# Recognition of the ATP synthase epsilon chain by a nanobody

The epsilon chain of ATP synthase from a Paracoccaceae bacterium posed a familiar chemical problem. At the site considered here, formed mostly of β-strands and adjoining loops, nonpolar side chains lay among hydroxyl groups, carboxylates and lysine amines. Covering nonpolar surface is generally rewarded, whereas stripping water from a polar group is costly unless a new partner replaces it. A binder had to balance the two while matching the shape of the surface.

Target sequence: MHFDLVSPEKSVASIEVDAVDLPGVEGDMTAMDGHLPMLTSLRPGFVKARVGGDETRYVVAGGFVEITADSVTVLADEVFPEEEFTTPVLDDLVSRLEETASTKEMQEKDKAEKRLGDAISLRSQISH

Starting nanobody: EVQLVESGGGLVQAGGSLRLSCVASGIIIKNRIMAWYRQPPGNERDWVATITARGTLYADSVKGRFTVSRDNAKNTLYLQMNSLEPEDTATYYCWDYEYLIWGQGTLVTVSS

Predicted structure:
Amino acid sequence: MHFDLVSPEKSVASIEVDAVDLPGVEGDMTAMDGHLPMLTSLRPGFVKARVGGDETRYVVAGGFVEITADSVTVLADEVFPEEEFTTPVLDDLVSRLEETASTKEMQEKDKAEKRLGDAISLRSQISH
Amino acid sequence: EVQLVESGGGLVQAGGSLRLSCVASGIIIKNRIMAWYRQPPGNERDWVATITARGTLYADSVKGRFTVSRDNAKNTLYLQMNSLEPEDTATYYCWDYEYLIWGQGTLVTVSS
């Protein structure tokens, strides 16, 4: 299965994988060969590409994914390889999301606060 | 050689409508992943909408008001913007997933 991970400025990964774990807005999911076609949004979280016994992890700050029978394409607003997603990087992301939530009202504020909460929850998963 | 050219921006009253166009050359837009982004004055660029072979996705702030579509015969991507608000004021950019390329942008100003 072909996996592409792309931000607006660059291609971060373009590799063949066995499976991809995705932080879907409606719940965590796994894409594999023969997955039903799907297009959905992603919340801040980890995208995990698995090849054999190995796993490569990326943090996305939101985005979307298109899944076909033989491909997974993630377009992320921001992408960080796991080793680059440090406490200062997370703190900066959280600060920007807090500012965004403060400028929203009603339903838009609720959604911005949920996105903020998802980003804050990553703090317990940072290895550096 | 791949080029995206946005047009259709301008000044519009709150509650009004505009349709933006993005003419592509050097690629065929049919079934491609393409997107609209916007950059409000003094702010970072925000995602607006994406079109794929399978469907469309929208930012929550524009859902129900904006519609992305394409005309394959004219090799043109569109963004129909309805019920415009002052917060929609921004330079709007067309974007292509494969080449990671932007147009030069078209300015939309929504007055209250």
């Amino acid at each position: 299965m072909h996996f592409d991970l792309v931000s607006p400025e660059k291609s971060v990964a373009s590799i063949e994988v066995d499976a991809v774990d995705l932080p879907g807005v409606e719940g965590d999911m796994t894409a594999m060969d023969g997955h039903l076609p799907m297009l959905t949004s992603l919340r801040p979280g980890f995208v995990k590409a698995r090849v054999g016994g190995d796993e490569t992890r990326y943090v996305v700050a939101g985005g979307f994914v298109e899944i076909t029978a033989d491909s997974v394409t993630v377009l992320a607003d921001e992408v960080f390889p796991e080793e680059e997603f440090t406490t200062p990087v997370l703190d900066d992301l959280v600060s920007r999301l807090e500012e965004t939530a403060s400028t929203k009202e009603m339903q838009e504020k609720d959604k911005a606060e949920k996105r903020l909460g998802d980003a804050i929850s990553l703090r317990s998963q940072i290895s550096h | 050689e791949v080029q995206l050219v946005e047009s259709g921006g301008g000044l519009v009253q709150a509650g009004g409508s505009l349709r933006l166009s993005c003419v592509a050359s050097g690629i065929i837009i049919k079934n491609r992943i393409m997107a609209w982004y916007r950059q409000p004055p003094g702010n970072e660029r925000d995602w607006v909408a994406t079109i794929t072979a399978r469907g469309t996705l929208y930012a929550d702030s524009v859902k129900g008001r904006f519609t992305v579509s394409r005309d394959n015969a004219k090799n043109t991507l569109y963004l129909q913007m309805n019920s415009l608000e002052p917060e929609d004021t921004a330079t709007y950019y067309c974007w292509d997933y494969e080449y990671l390329i932007w147009g030069q942008g078209t300015l939309v100003t929504v007055s209250s």

Every structure and outcome described here came from computational prediction, and none was measured. Residues are numbered sequentially along each chain, not by an antibody convention, and CDR1 to CDR3 are the nanobody's variable loops. Each design was made from, and compared with, the best one found up to that point, called the parent. The first parent was the starting nanobody, which could not be placed on the target with confidence.

Design 1. The mutation T52L, in CDR2, ranked lower than the starting nanobody. It exchanged a small, hydroxyl-bearing side chain for a larger hydrocarbon. Neither molecule had a reliable binding geometry, so contacts could not explain the difference, and threonine was retained.

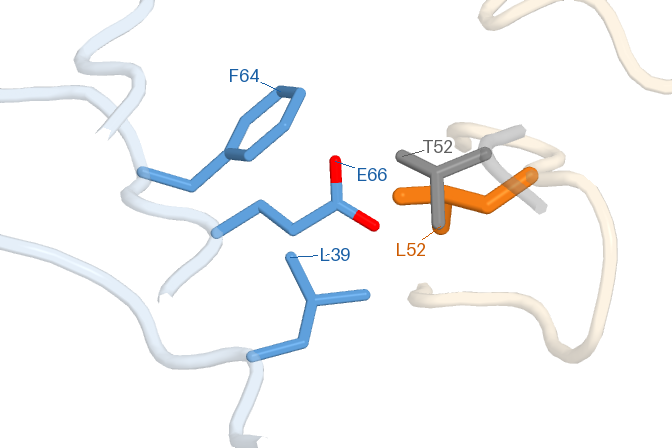
T52L, with the old side chain in gray, the new one in orange, and target residues L39, F64 and E66 in blue. Throughout, dashed lines are the polar contacts of just the one model drawn; the text follows the consensus of the predictions, so the two can differ.

Design 2. In CDR3, Y97P was computed to be unfavorable and was set aside. Proline removed both the aromatic ring and a backbone NH, and would have restricted the shapes open to the loop. With the complex poorly defined before and after, the cause remained uncertain.

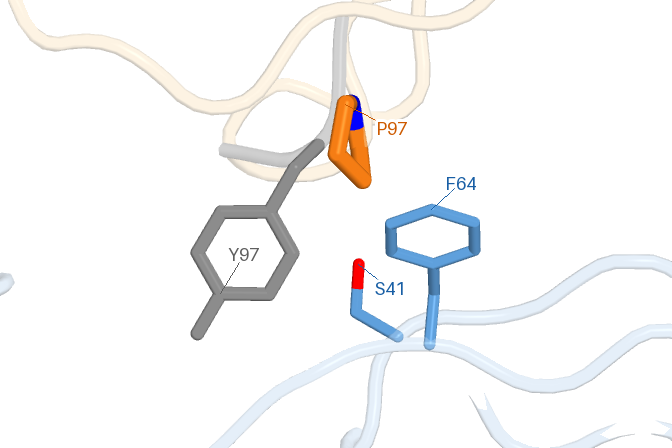
Y97P near target S41 and F64, with the old binder laid onto the new pose.

Design 3. At the same position, Y97L was predicted to stabilize the complex. The nanobody now adopted a well-defined orientation, in which its L97 rested against V6 and T73 on the target's strands. Leucine plausibly fitted the methyl groups of these residues better than a broad phenol or a constrained proline could. This design became the parent.

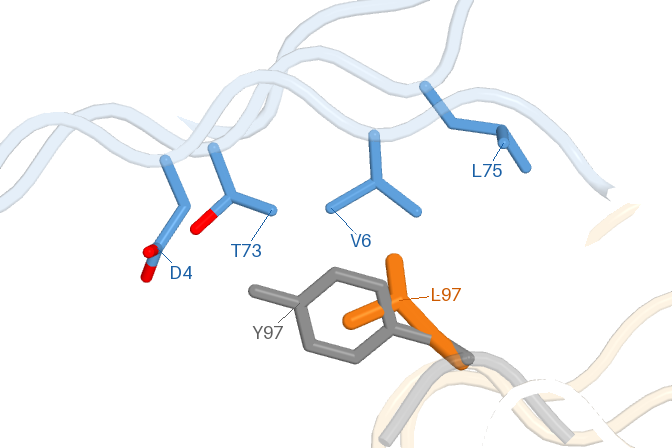
Y97L with target residues D4, V6, T73 and L75.

Design 4. Predicted binding was much weaker with G55R, in CDR2. The parent's glycine only grazed target L39, and with arginine the binding geometry became uncertain. There may have been little room for a long, charged side chain, or the loop may have needed a backbone conformation that glycine adopts most easily.

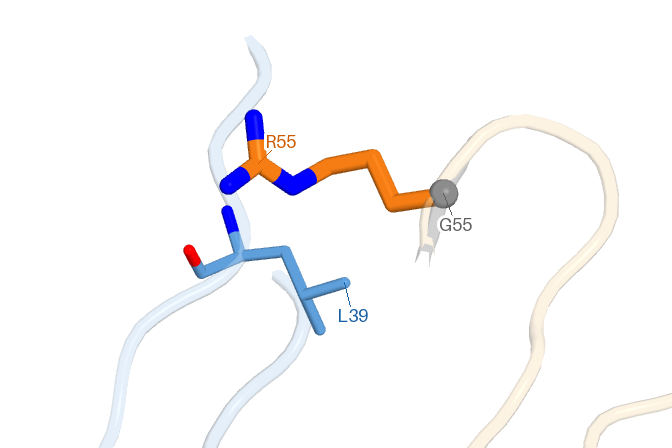
G55R beside target L39, with the variant laid onto the parent's pose.

Design 5. The predicted effect of L57S, also in CDR2, was negative. Leucine had lain against target L39 and F64, a hydrophobic pair on the strands, and the serine variant could not be placed reliably. A short, polar side chain probably left that patch poorly covered. Leucine was kept.

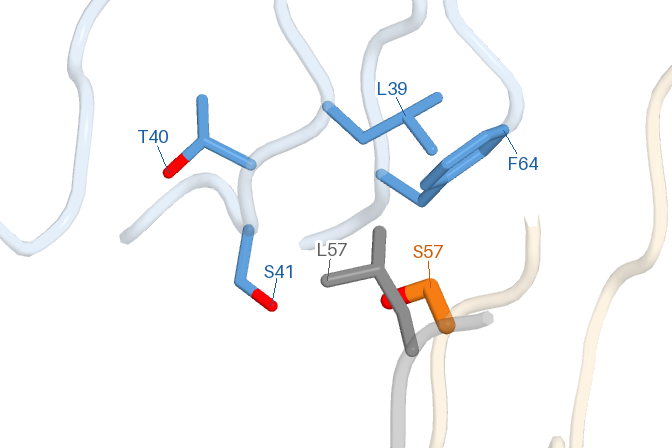
L57S with target residues L39, T40, S41 and F64.

Design 6. G55F ranked lower than the parent. Glycine's glancing contact with target L39 gave way to an ill-defined complex, even though a phenyl ring is chemically a good partner for leucine. Since both a charged and a nonpolar replacement had lost ground, bulk or backbone geometry seemed a likelier cause than polarity, and glycine stayed.

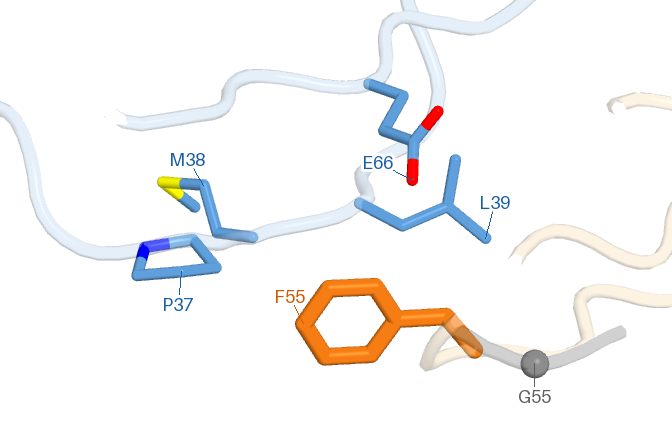
G55F with target residues P37, M38, L39 and E66.

Design 7. The CDR1 mutation I33Y was predicted to destabilize the complex greatly. Isoleucine had been in contact with target T73, whereas tyrosine yielded no dependable arrangement of the two proteins. Its long, rigid ring may have been hard to accommodate where a compact, branched side chain met the strand.

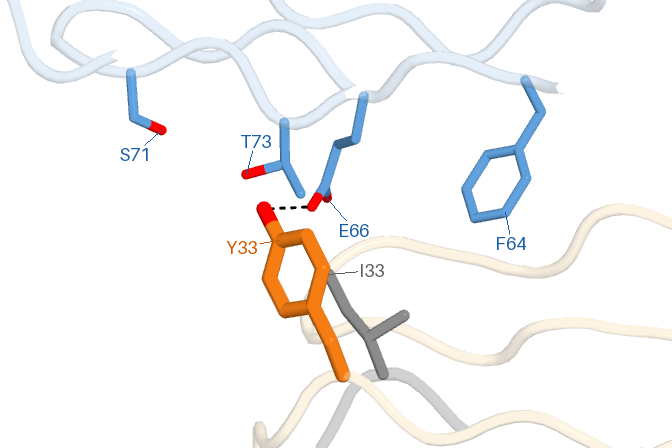
I33Y with target residues F64, E66, S71 and T73.

Design 8. W95V, in CDR3, was computed to be highly unfavorable. The parent's tryptophan packed against target V6, P8 and L75 and formed a hydrogen bond to the backbone of P8. Valine offered far less surface and no side-chain donor, which probably explained why the nanobody no longer had a clear position on the target.

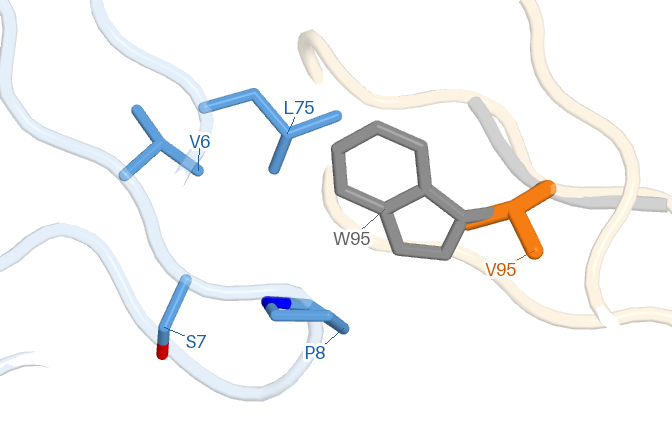
W95V near target V6, S7, P8 and L75, with the variant laid onto the parent's pose.

Design 9. With I33H, predicted binding was weaker. The parent's contact with target T73 could no longer be assessed, because the whole orientation became doubtful. Histidine is smaller than tyrosine but likewise has a flat ring with polar character, suggesting that this position preferred an aliphatic group. Design 3 remained the parent.

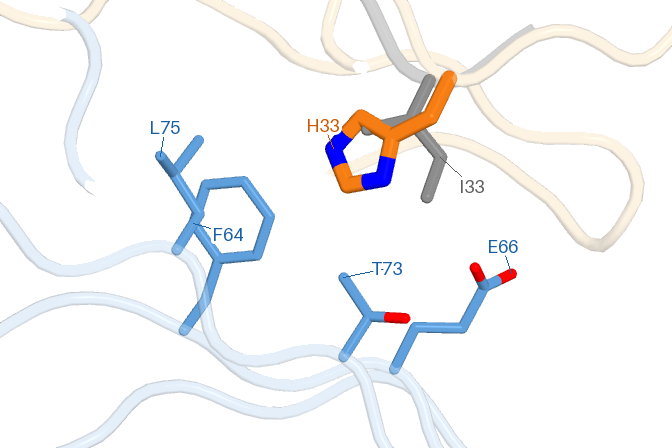
I33H with target residues F64, E66, T73 and L75.

Design 10. The CDR3 mutation L100I ranked higher than the parent. Leucine had reached only target K10, but isoleucine lay along V6, E9, K10 and S11, where the target's chain turned from one strand into the next. The two side chains are isomers, so the gain presumably came from shape: moving the branch toward the backbone appeared to improve the fit. The new parent carried Y97L and L100I.

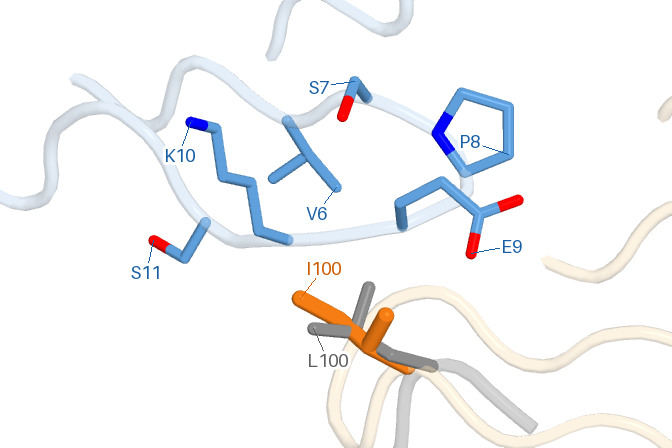
L100I beside the target segment from V6 to S11.

Design 11. L57Y had a large negative predicted effect. Leucine's packing against target L39 and F64 was replaced by an unresolved binding mode, although an aromatic ring can in principle pair with phenylalanine. Taken with L57S, this suggested that the patch called for a nonpolar side chain of moderate size.

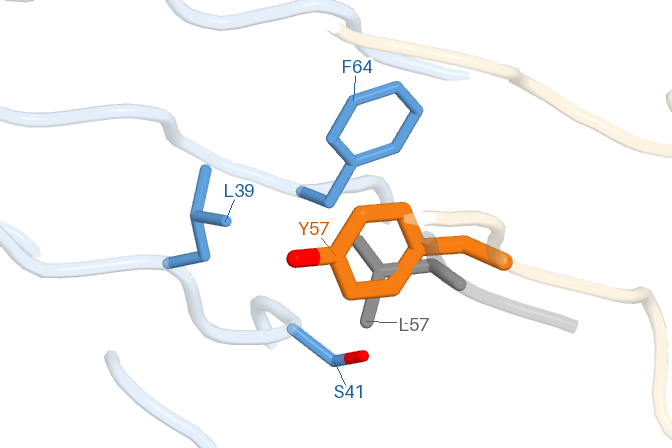
L57Y with target residues L39, S41 and F64.

Design 12. I100K was predicted to destabilize the complex. Lysine still lay against target V6, K10 and S11, but it lost isoleucine's contact with E9 and formed no salt bridge there. The binder's W95 also lost contact with target V6. Lysine's methylene groups seemed only a partial substitute for a branched hydrocarbon, and its charge may have been unwelcome beside target K10.

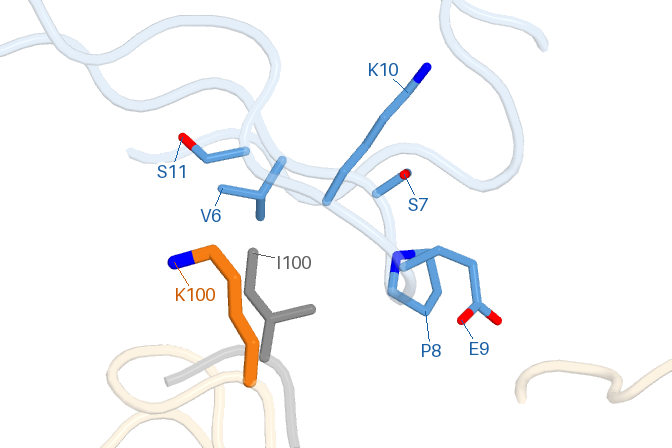
I100K beside the target segment from V6 to S11.

Design 13. I33H, now made in the parent containing L100I, ranked far lower. As before, isoleucine had touched target T73, and histidine left the complex without a trustworthy geometry. A loss in both backgrounds strengthened the inference that a polar ring was ill suited to this CDR1 position.

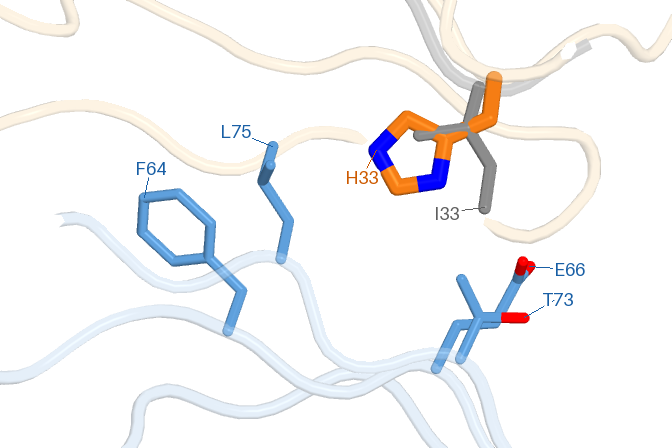
I33H with target F64, E66, T73 and L75 drawn nearby.

Design 14. Predicted binding was much stronger with R54L, in CDR2. Arginine had packed against target P37 and E66 without forming a salt bridge to the glutamate. Leucine kept those contacts and added target M38. Nearby, packing against target E66 passed from the binder's T52 to its I33. A plausible reading was that leucine suited the nonpolar proline and methionine and avoided the cost of partly desolvating an unpaired charge. R54L was carried forward with Y97L and L100I.

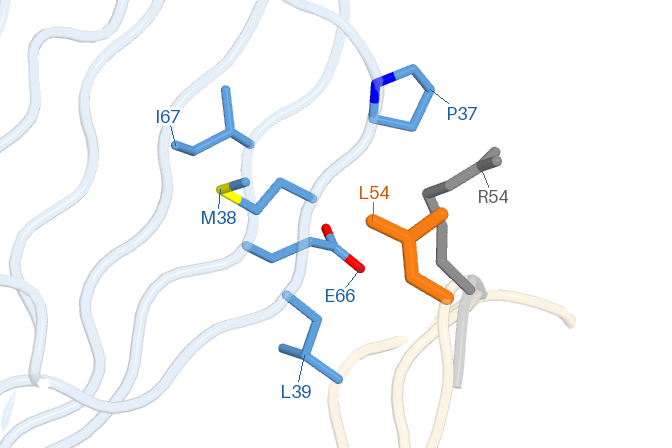
R54L with target residues P37, M38, L39, E66 and I67.

Design 15. W95L ranked far below the new parent. Leucine merely brushed target P8, giving up tryptophan's packing on V6 and L75 and its hydrogen bond. The interface rearranged: the binder's L97 shifted from target T73 to L75, and its W102 took up a hydrogen bond to the target's P8 backbone. These adjustments did not make up the loss, implying, as W95V had, that the broad indole ring was difficult to replace.

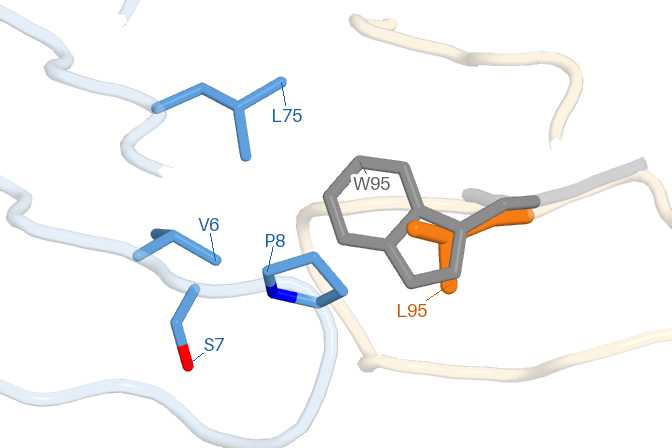
W95L with target residues V6, S7, P8 and L75.

Design 16. I100E was computed to be strongly unfavorable. Isoleucine had covered target V6, E9, K10 and S11, whereas the glutamate variant had no well-supported orientation. Any attraction to target K10 was perhaps outweighed by repulsion from E9 and the cost of dehydrating a carboxylate. Neither sign of charge had helped here.

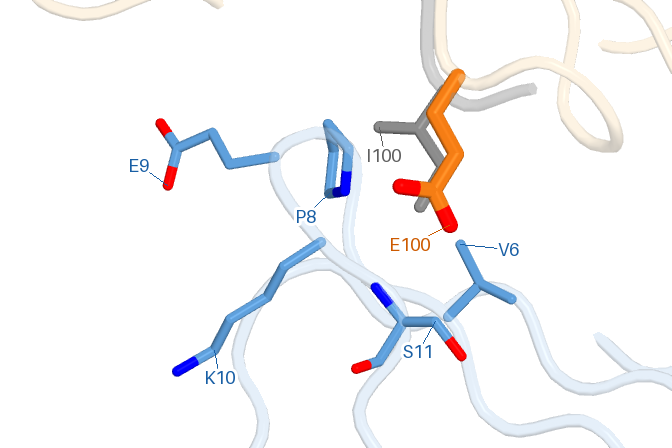
I100E with target residues V6, P8, E9, K10 and S11.

Design 17. I100S made predicted binding much weaker. Serine lost isoleucine's packing and made only marginal contact with target P8. Elsewhere, the binder's L97 gained contact with target L75, while its T52 parted from target L39. Serine was probably too short and too polar to cover the turn, even though it carried no charge.

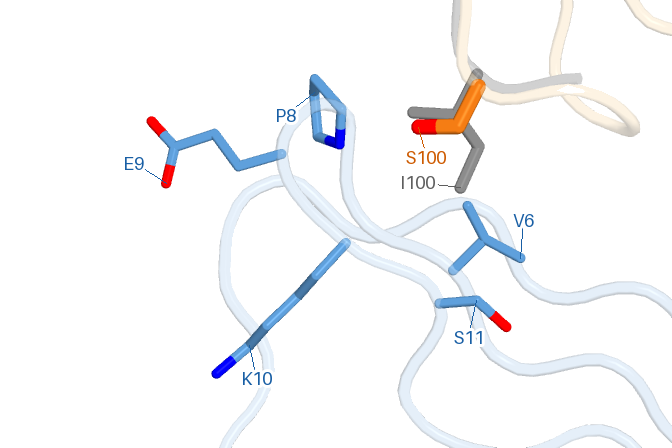
I100S with target residues V6, P8, E9, K10 and S11.

Design 18. The predicted effect of I100W was strongly negative. Tryptophan touched all of isoleucine's partners and target P8 as well, but the binder's W95 lost its hydrogen bond to the P8 backbone. The added ring may have crowded W95 out of alignment. Wider contact at one position apparently did not repay the disturbance of a directional interaction at another.

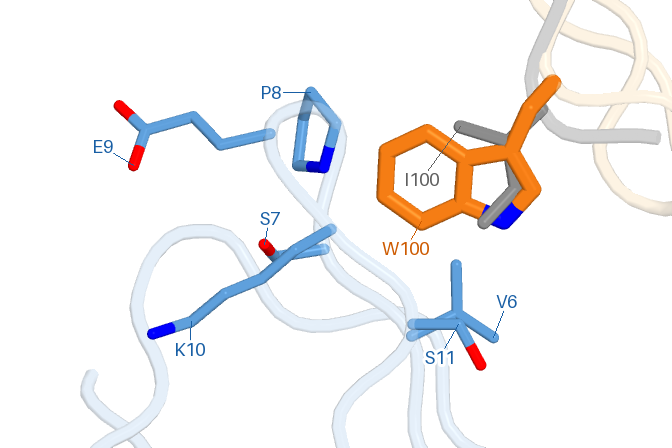
I100W beside the target segment from V6 to S11.

Design 19. L97V ranked lower, and the parent was retained. Valine preserved the contact with target V6 but, being one carbon shorter, no longer reached T73. Together with the tyrosine and proline results, this suggested that position 97 needed an aliphatic side chain long enough to span both target residues.

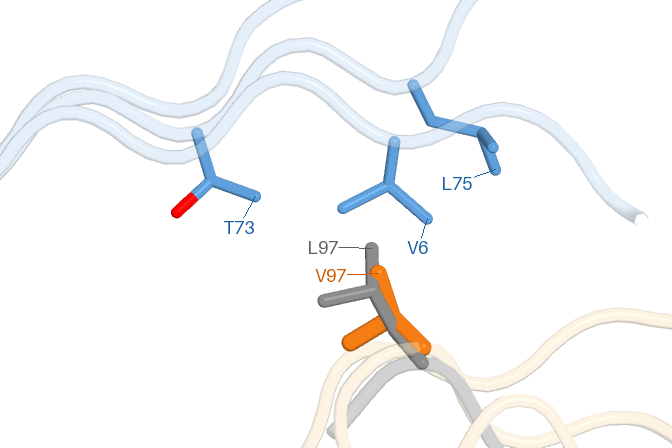
L97V with target residues V6, T73 and L75.

The best design overall was design 14, carrying R54L, Y97L and L100I. It ranked far higher than the starting nanobody, and its interface was predicted with confidence.

Final sequence: EVQLVESGGGLVQAGGSLRLSCVASGIIIKNRIMAWYRQPPGNERDWVATITALGTLYADSVKGRFTVSRDNAKNTLYLQMNSLEPEDTATYYCWDLEYIIWGQGTLVTVSS

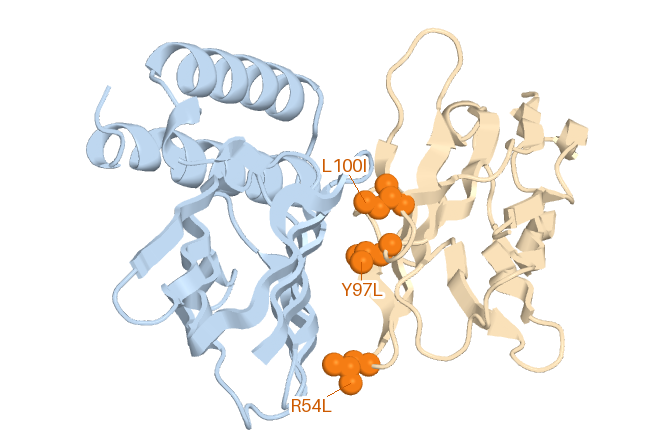
The whole final complex, with the target in pale blue, the binder in pale orange, and the side chains changed by R54L, Y97L and L100I as orange spheres.

Against this target, the predictions favored closely fitted nonpolar side chains supported by hydrogen bonds. In CDR3, they favored tryptophan at 95 to cover target V6, P8 and L75 and bond to the P8 backbone, leucine at 97 to bridge target V6 and T73, and isoleucine at 100 to follow the turn around target E9 and K10. In CDR2, leucine was preferred at 54, against target P37, M38 and E66, and at 57, against target L39 and F64, with glycine kept at 55. In CDR1, isoleucine at 33 met target E66 and T73.

Other binder residues completed the modelled interface. T52 packed against target L39 and hydrogen-bonded to E66, T50 touched target F64, and framework residues Y37 and W102 rested on target P8. The binder's D60 formed a salt bridge with target K111, although its K63 placed a like charge nearby. Of these, only T52 was varied, so the importance of the rest remained untested.

The predictions disfavored bulk at binder position 55, polar rings at 33, smaller aliphatic groups at 95 and 97, serine or tyrosine at 57, and a charged, very small or very large side chain at 100. Added hydrophobic surface alone was not enough: the favored side chains also matched the size and shape of the patch they covered.